The target was an endonuclease domain-containing protein from Bacteroidia: MKYSEIKARASELRKNQTPSEKLLWQNLRKHKLIGKKFLRQHPIVYESRGNEHFFFVPDFYCAQVKLAVELDGKIHEKTIERDTHRDSILNSMGIRIVRINNEELMDMDSVLKRIELALKQ

The starting binder was a nanobody (VHH), numbered sequentially along its chain: QVQLVESGGGLVQVGGSLRLSCVVSGSTLEYYRIGWYRQAPGKRREMVADITSKGTANYAGSVKGRFTISRDNAKKTSYLQMNNVKPEDTGVYYCRLDAWQTYWGQGTQVTVSS

Here is the predicted structure of the unmutated complex.
């Protein structure tokens, strides 16, 4: 996928937030969580072949500590093999991924504590 | 370093029971979701069960009513109680911890025989 195409896709994702994304964003925006800045739907190139790029677009990303946060509806329905390969590359780049199920947002204090602990790692 | 070590696998007869354990070192469990996944030969790794930090358990439809996941934060351990096992439960069972990154154990083999 070309870089310009990924930028357009990321912009569309930022405009079309899910309810879960909106709920977590209200708690992360404006440096609310221990003063850290989070970006929404920020593309990260993790692999390139010529002018073709492979992107990871986390729901939220803190560049300061290279922490991505992903909201998942059903983890067992995701492609574990694809995620494992991508995560290995991202981890080699220093990027960590915290995965949160949408159902866990019912206990926002616990979710924010989890993200806070990850930010402090 | 965070490490996950599964144990308790082995040979079990159809209709029997087996209890798997996953011991975590290098992290607490208190704030994190922990789960069990399995992989049969030639198949994709699939979720079996997970349990949130607050104790809410989720199960794959194929195991609901037969398997029970639990956690003991003081012992840094998750358990998977497998009851009334079926041939399709055969596979390698992996523990997964969703902490500041995703960690996997090395797996423990479960073989259901008639």
């Amino acid at each position: 996928m070309k870089y310009s195409e990924i930028k357009a896709r990321a912009s569309e994702l930022r405009k079309n937030q899910t309810p879960s994304e909106k709920l977590l964003w209200q708690n992360l925006r404006k440096h609310k969580l221990i003063g850290k800045k989070f970006l929404r739907q920020h593309p990260i190139v993790y692999e390139s072949r010529g002018n073709e790029h492979f992107f990871f677009v986390p729901d939220f990303y803190c560049a300061q500590v290279k922490l991505a946060v992903e909201l998942d509806g059903k983890i067992h329905e995701k492609t574990i093999e694809r995620d494992t390969h991508r995560d290995s590359i991202l981890n080699s780049m220093g990027i960590r991924i915290v995965r949160i199920n949408n159902e866990e947002l019912m206990d926002m204090d616990s979710v924010l504590k989890r993200i806070e602990l990850a930010l402090k790692q | 370093q965070v490490q996950l070590v599964e144990s308790g696998g082995g040979l079990v007869q159809v209709g029997g029971s087996l209890r798997l354990s996953c011991v975590v070192s290098g992290s607490t469990l208190e704030y994190y979701r922990i789960g069990w996944y399995r992989q049969a030969p030639g198949k994709r790794r699939e979720m079996v069960a997970d349990i949130t930090s607050k104790g809410t358990a989720n199960y794959a439809g194929s195991v609901k009513g037969r398997f029970t996941i639990s956690r003991d934060n003081a012992k840094k351990t998750s358990y998977l109680q497998m009851n009334n096992v079926k041939p399709e439960d055969t596979g390698v069972y992996y523990c997964r911890l969703d902490a500041w990154q995703t960690y996997w154990g090395q797996g423990t083999q479960v073989t259901v025989s008639s």

All structures and binding effects described here were computed rather than measured, and the predictions may be mistaken.

In step 1, R33Y+W100Y ranked far worse than the starting design, which remained the baseline. Binder R33 in CDR1 had formed a salt bridge with target E104, while W100 in CDR3 had rested against target A118 and Q121. The variant could not be placed reliably on the target. Losing the charge pair was a plausible cause, but the two mutations were not separated.

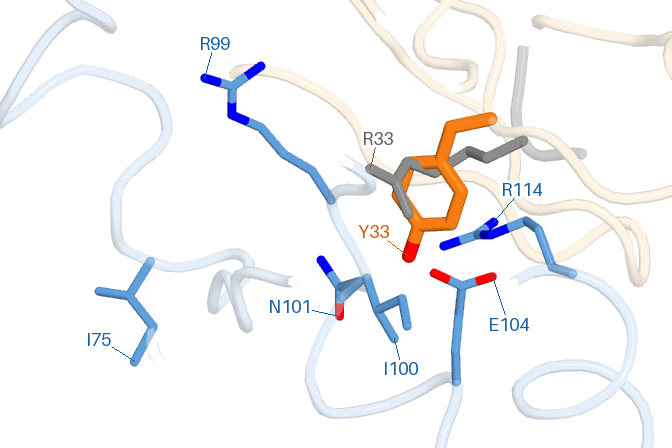
R33Y is shown near target N101, E104 and R114, with the old side chain gray, the new one orange and target residues blue. These views use one predicted model apiece and draw its polar contacts as dashes; a bond that most other predictions lack is treated as absent in the text.

Step 2, Y31L+S53R, was predicted to impair binding severely. In the baseline, Y31 in CDR1 lay against target K113 and L117, and S53 in CDR2 only grazed target S110. No dependable binding mode emerged for the variant. Either removing the aromatic ring or adding a long cation beside this helix could have been responsible.

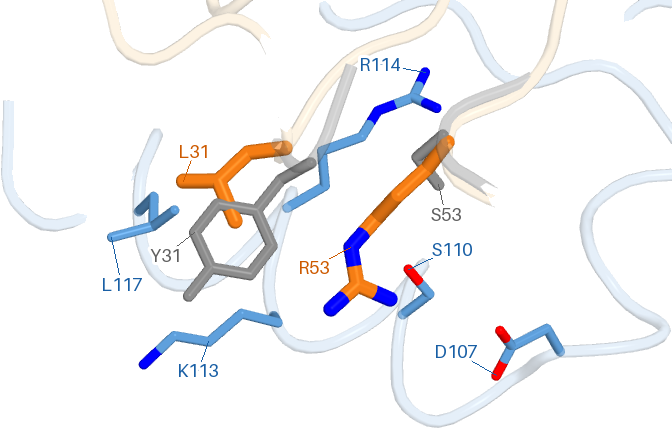
Y31L+S53R is overlaid on the baseline pose, near target S110, K113 and L117.

With S53F+T102D in step 3, predicted affinity was much lower. Binder T102 in CDR3 had been hydrogen-bonded to target R99, whereas S53 had made little contact. Aspartate can pair with arginine in principle, but the modelled complex was too uncertain to show such a pair or to implicate either mutation.

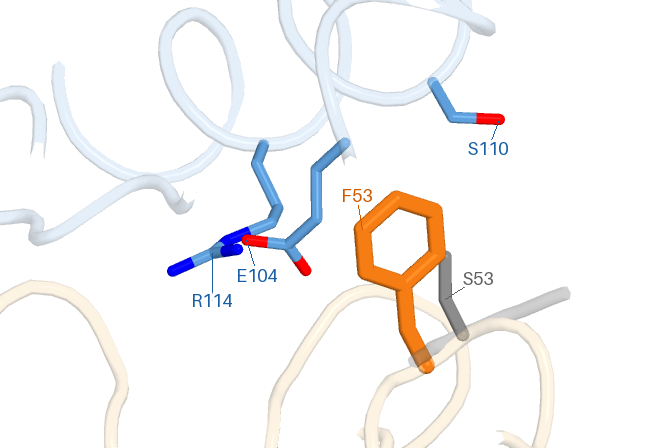
S53F is shown with target E104, S110 and R114.

Step 4 introduced Q101Y, which made the nanobody far less likely to bind, by the model. This CDR3 glutamine had only brushed target N91, R96 and I97. A rigid aromatic ring may have been hard to accommodate there, although the variant gave no trustworthy pose in which to check this.

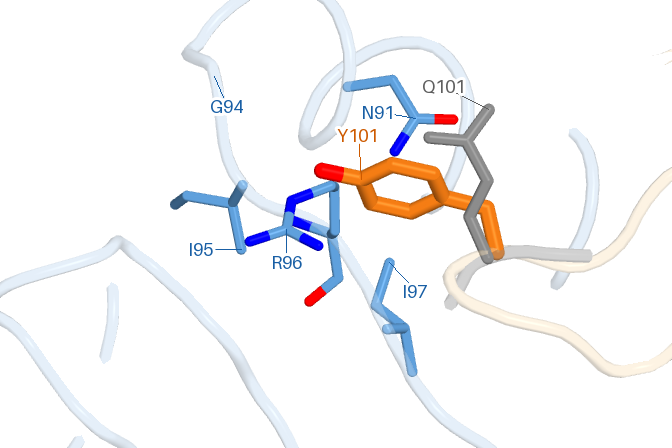
Q101Y is superimposed on the baseline pose beside target N91, R96 and I97.

In step 5, T52W ranked better and became the baseline. Threonine at this CDR2 position had touched target E104, whereas tryptophan covered both E103 and E104, probably because its broad ring could lie along their aliphatic portions. Binder R44 gained contacts with target E77 and K78, and binder D50 no longer sat near the like-charged target E103. These changes apparently outweighed losing the hydrogen bond from binder N58 to target E103 and the contact of binder R33 with target N101.

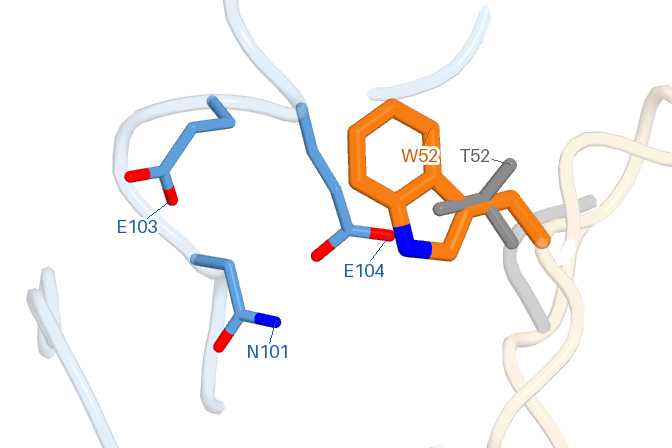
T52W is shown with target N101, E103 and E104.

R33Y+W52L, in step 6, was far inferior by the score. Binder R33 had paired with target E104 and hydrogen-bonded to the backbone of target R99, while W52 had covered the two glutamates. The variant's position was unresolved, but removing both a charge and a large ring likely weakened the hold around target E104.

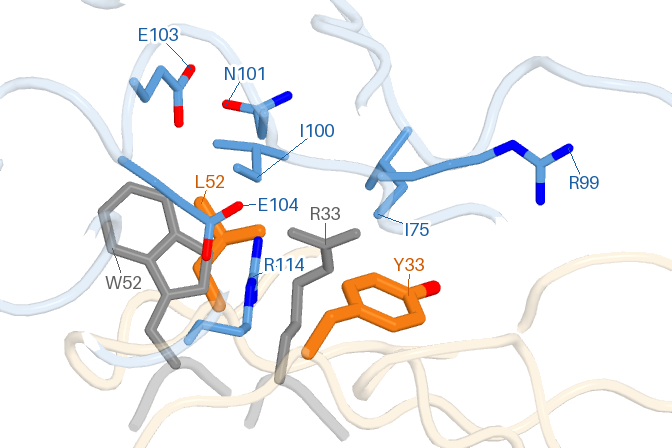
R33Y+W52L is shown among target R99, N101, E103 and E104.

Predicted affinity was lower for S53Y+R96K in step 7. Tyrosine, like serine, scarcely reached target S110. Binder R96 in CDR3 had been near the like-charged target R99, and lysine there made no consistent target contact. Despite this apparent relief and a few added contacts elsewhere, including binder Y31 against target R114, the design lost ground; the contacts did not explain why.

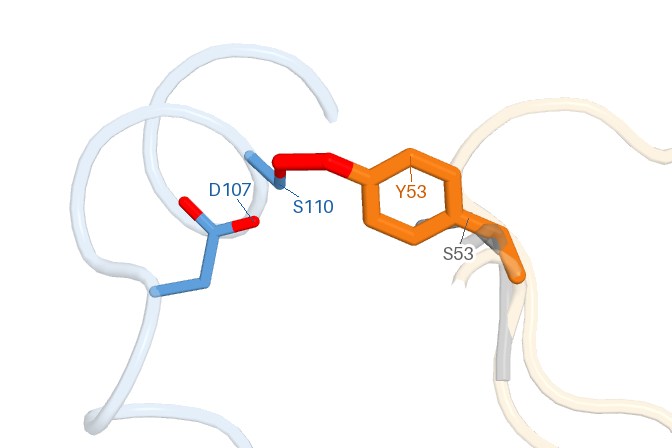
S53Y is shown beside target D107 and S110.

Step 8, T56R+W100S, was predicted to improve binding, and both mutations were carried forward. T56 in CDR2 had lacked a stable partner, but arginine reached target E103 and formed a salt bridge. Binder S100 kept the contact that tryptophan had made with target A118 and replaced packing against target Q121 with a hydrogen bond. The added charge pair, the smaller polar residue or both could have accounted for the gain.

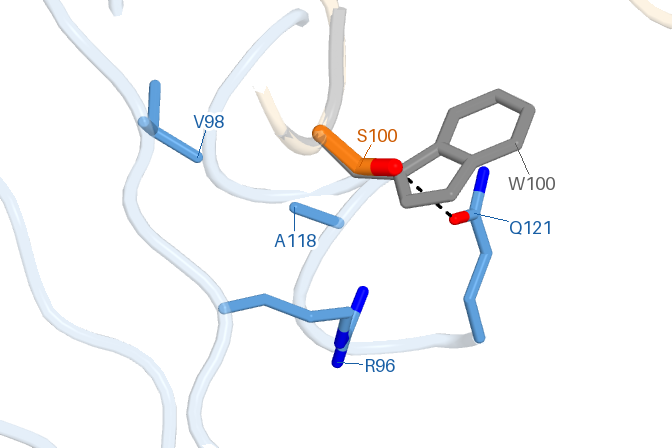
W100S is shown with target R96, V98, A118 and Q121.

In step 9, Q101T ranked about the same as the baseline and was not retained. Threonine lay against target R96, just as glutamine did in this baseline, suggesting that the contact did not require glutamine's length or amide group.

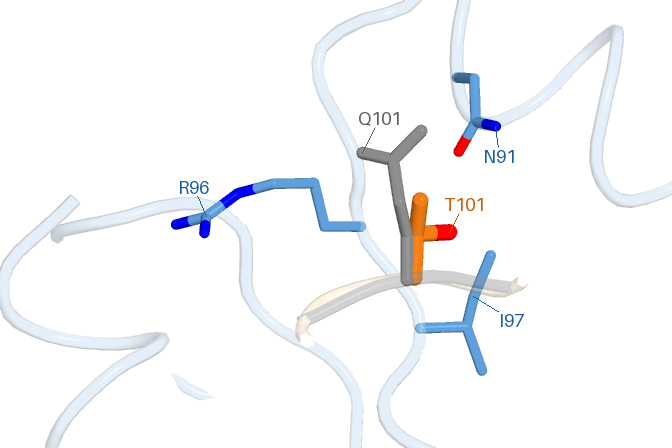
Q101T is shown near target N91, R96 and I97.

S100P, in step 10, left the design much less likely to bind, by the model. Serine had touched target A118 and hydrogen-bonded to target Q121, and no convincing complex was obtained with proline. Proline lacks both the hydroxyl and the backbone NH and restricts backbone geometry, so it may have cost the bond and distorted CDR3.

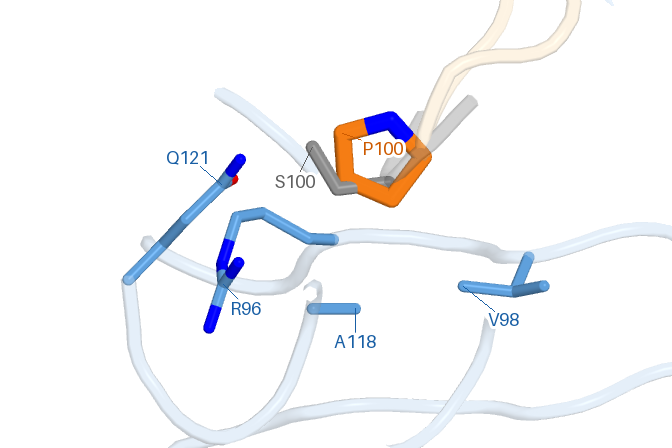
S100P is shown beside target V98, A118 and Q121.

Step 11 combined Y31L+T102V and ranked far worse. Leucine still contacted target K113 and L117, while valine lay against target R99 without threonine's hydrogen bond. Binder R33 also lost its bond to the target R99 backbone, and binder Q101 its packing against target R96. Since valine resembles threonine in shape, the missing hydroxyl was a plausible cause, but the smaller side chain at position 31 could also have contributed.

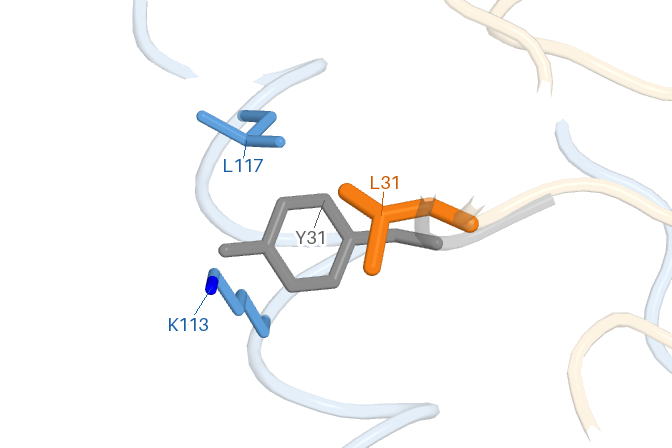
Y31L is shown against target K113 and L117.

In step 12, T102D alone gave a much lower predicted affinity. The baseline's hydrogen bond from T102 to target R99 gave way to a complex with no reliable arrangement. A complementary charge was evidently not enough here, perhaps because the site suited a neutral, branched hydroxyl residue. This mutation might therefore have sufficed to explain step 3.

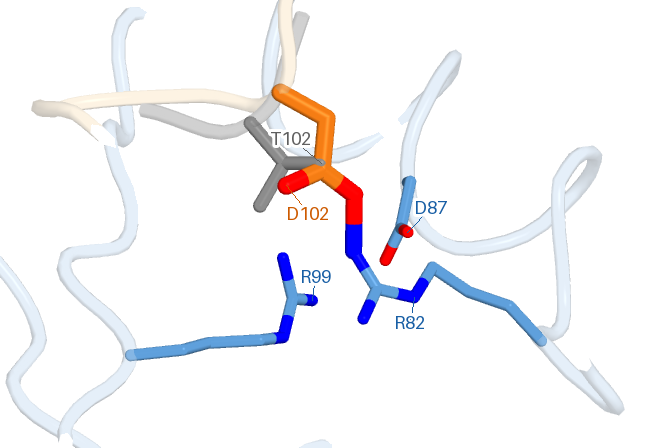
T102D is shown with target R82, D87 and R99.

By the score, S100Y+Q101G in step 13 was greatly inferior. Tyrosine touched target A118 and Q121 but lacked serine's hydrogen bond. Glycine gave up glutamine's packing against target R96 and only skimmed target I97. Either loss, or greater flexibility in CDR3, could have contributed.

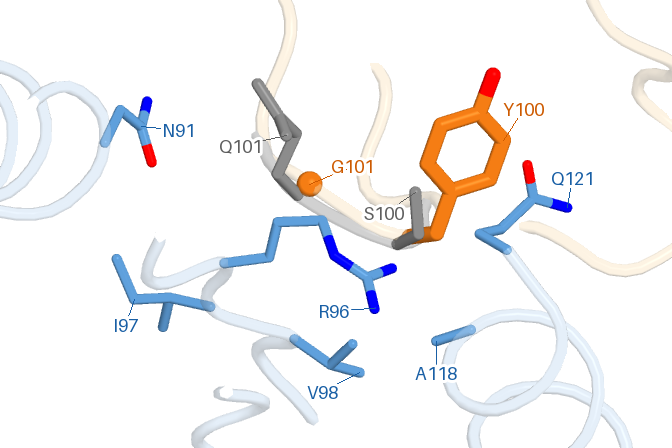
S100Y+Q101G is shown near target R96, I97, A118 and Q121.

Step 14, S53G, was predicted to impair binding. The marginal contact with target S110 disappeared, as did the hydrogen bond between binder T102 and target R99 elsewhere in the interface. Serine may have mattered more for the shape of CDR2, which glycine could loosen, than for direct contact.

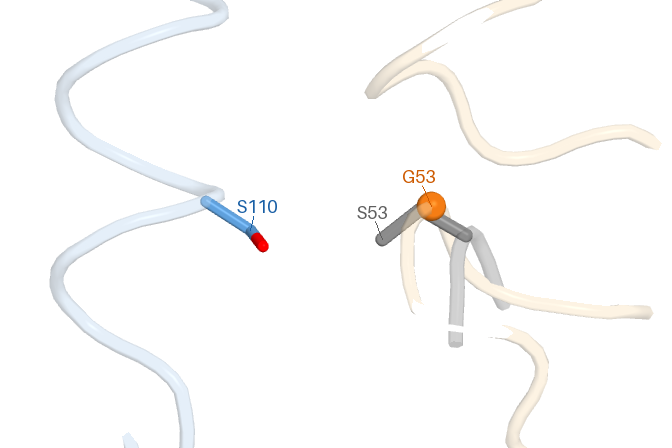
S53G is shown next to target S110.

W52N ranked far worse in step 15. In this baseline, tryptophan spanned target N101, E103 and E104, whereas asparagine barely reached E104. Together with step 5, this single mutation supported the inference that the site rewarded a large packing surface.

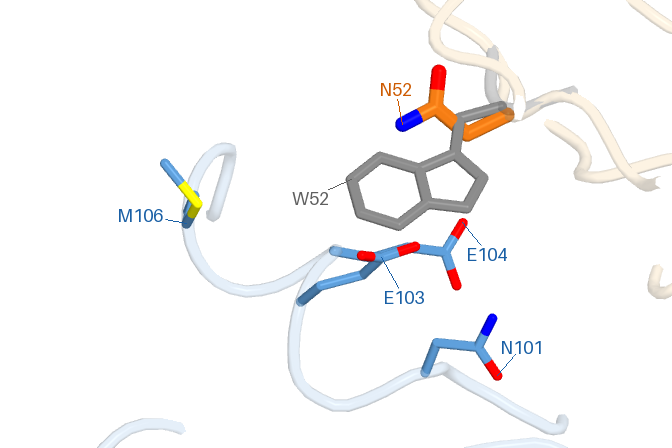
W52N is shown with target N101, E103, E104 and M106.

In step 16, D98E lowered predicted affinity. Both acids at this CDR3 position made only glancing contact with target R99 and R114. However, binder R33 lost its packing against target E104, along with its proximity to target R114. The extra methylene may thus have acted indirectly, by disturbing R33.

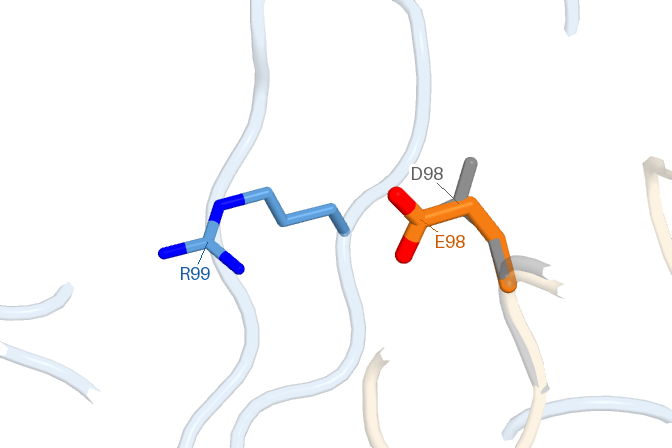
D98E is shown beside target R99.

The model judged S53K+R96Q, in step 17, far less likely to bind. Binder S53 had lightly touched target S110, and binder R96 had been close to target R99. Glutamine should have removed that repulsion, yet the variant found no well-defined placement, leaving the cause unclear. As in step 7, the effects at binder positions 53 and 96 could not be disentangled.

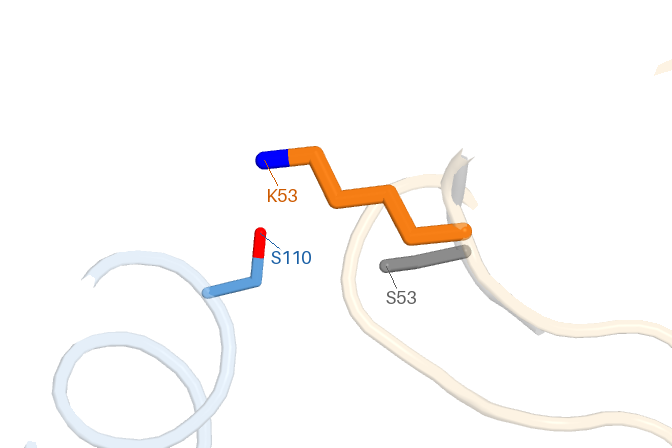
S53K is overlaid on the baseline pose next to target S110.

Step 18, Y32A+Q101M, was superior by the score and became the baseline. Alanine in CDR1 surrendered most of tyrosine's contact with target R114, but neighbouring binder Y31 gained packing against target S110 and R114, possibly because it had more room. Methionine kept the contact with target R96, whose aliphatic stem could suit a flexible nonpolar chain. Binder R33 lost its hydrogen bond to the target R99 backbone. Neither mutation was tested alone, so the gain belonged to the pair.

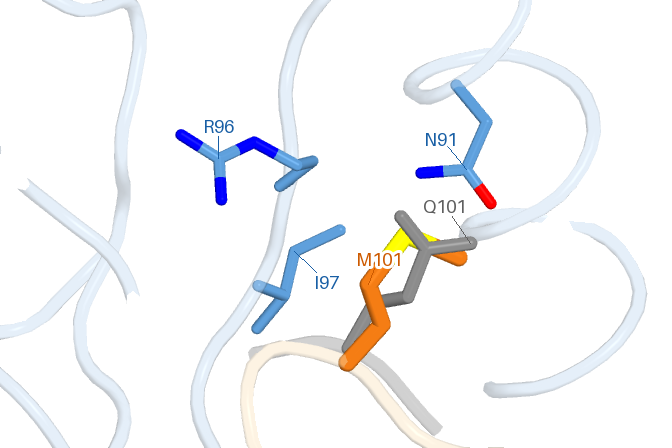
Q101M is shown with target N91, R96 and I97.

In step 19, R33N+W52N was predicted to impair binding greatly. Binder N33 offered target E104 a hydrogen bond in place of arginine's salt bridge, and N52 retained none of tryptophan's contacts with target E103, E104 and M106. The salt bridge from binder R56 to target E103 also vanished, while a backbone hydrogen bond to target R114 was lost at binder Y31 and gained at D98. The decline probably reflected the weakened engagement of the acidic patch.

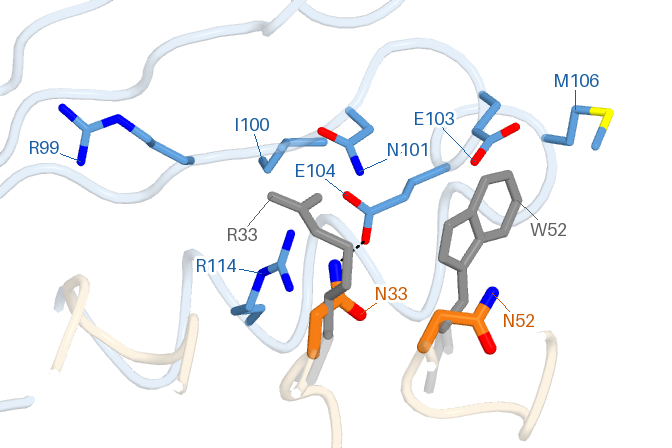
R33N+W52N is shown among target E103, E104, M106 and R114.

The best design overall came from step 18 and carried Y32A+T52W+T56R+W100S+Q101M. It ranked far better than the starting nanobody, and its interface was predicted with confidence.

Its sequence was: QVQLVESGGGLVQVGGSLRLSCVVSGSTLEYARIGWYRQAPGKRREMVADIWSKGRANYAGSVKGRFTISRDNAKKTSYLQMNNVKPEDTGVYYCRLDASMTYWGQGTQVTVSS

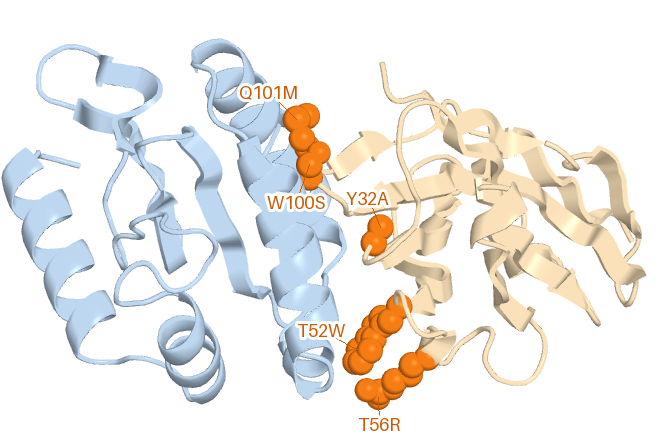
The final complex is shown with the target pale blue, the binder pale orange and side chains that differ from the start as orange spheres.

Overall, the predictions favored a binder that met the target's acidic patch with positive charges and a broad aromatic ring. Binder R33, K54 and R56 paired with target E104, D107 and E103, respectively, and binder W52, the only gain isolated by a single mutation, covered target E103, E104 and M106. Binder Y31 lay along the target helix from S110 to L117, with a small residue acceptable beside it at position 32. Framework Y37, R45 and W104 contacted target I80, and framework R44 contacted target K78, although none of these was varied.

In CDR3, the predictions favored a small hydrogen-bonding residue at position 100 facing target Q121, a non-aromatic side chain at 101 able to rest on target R96, and threonine at 102. As single mutations, they disfavored asparagine at binder position 52, glycine at 53, glutamate at 98, proline at 100, tyrosine at 101 and aspartate at 102. Replacing binder Y31, R33 or R96, or enlarging S53, also always accompanied a worse ranking, but that evidence came only from paired mutations.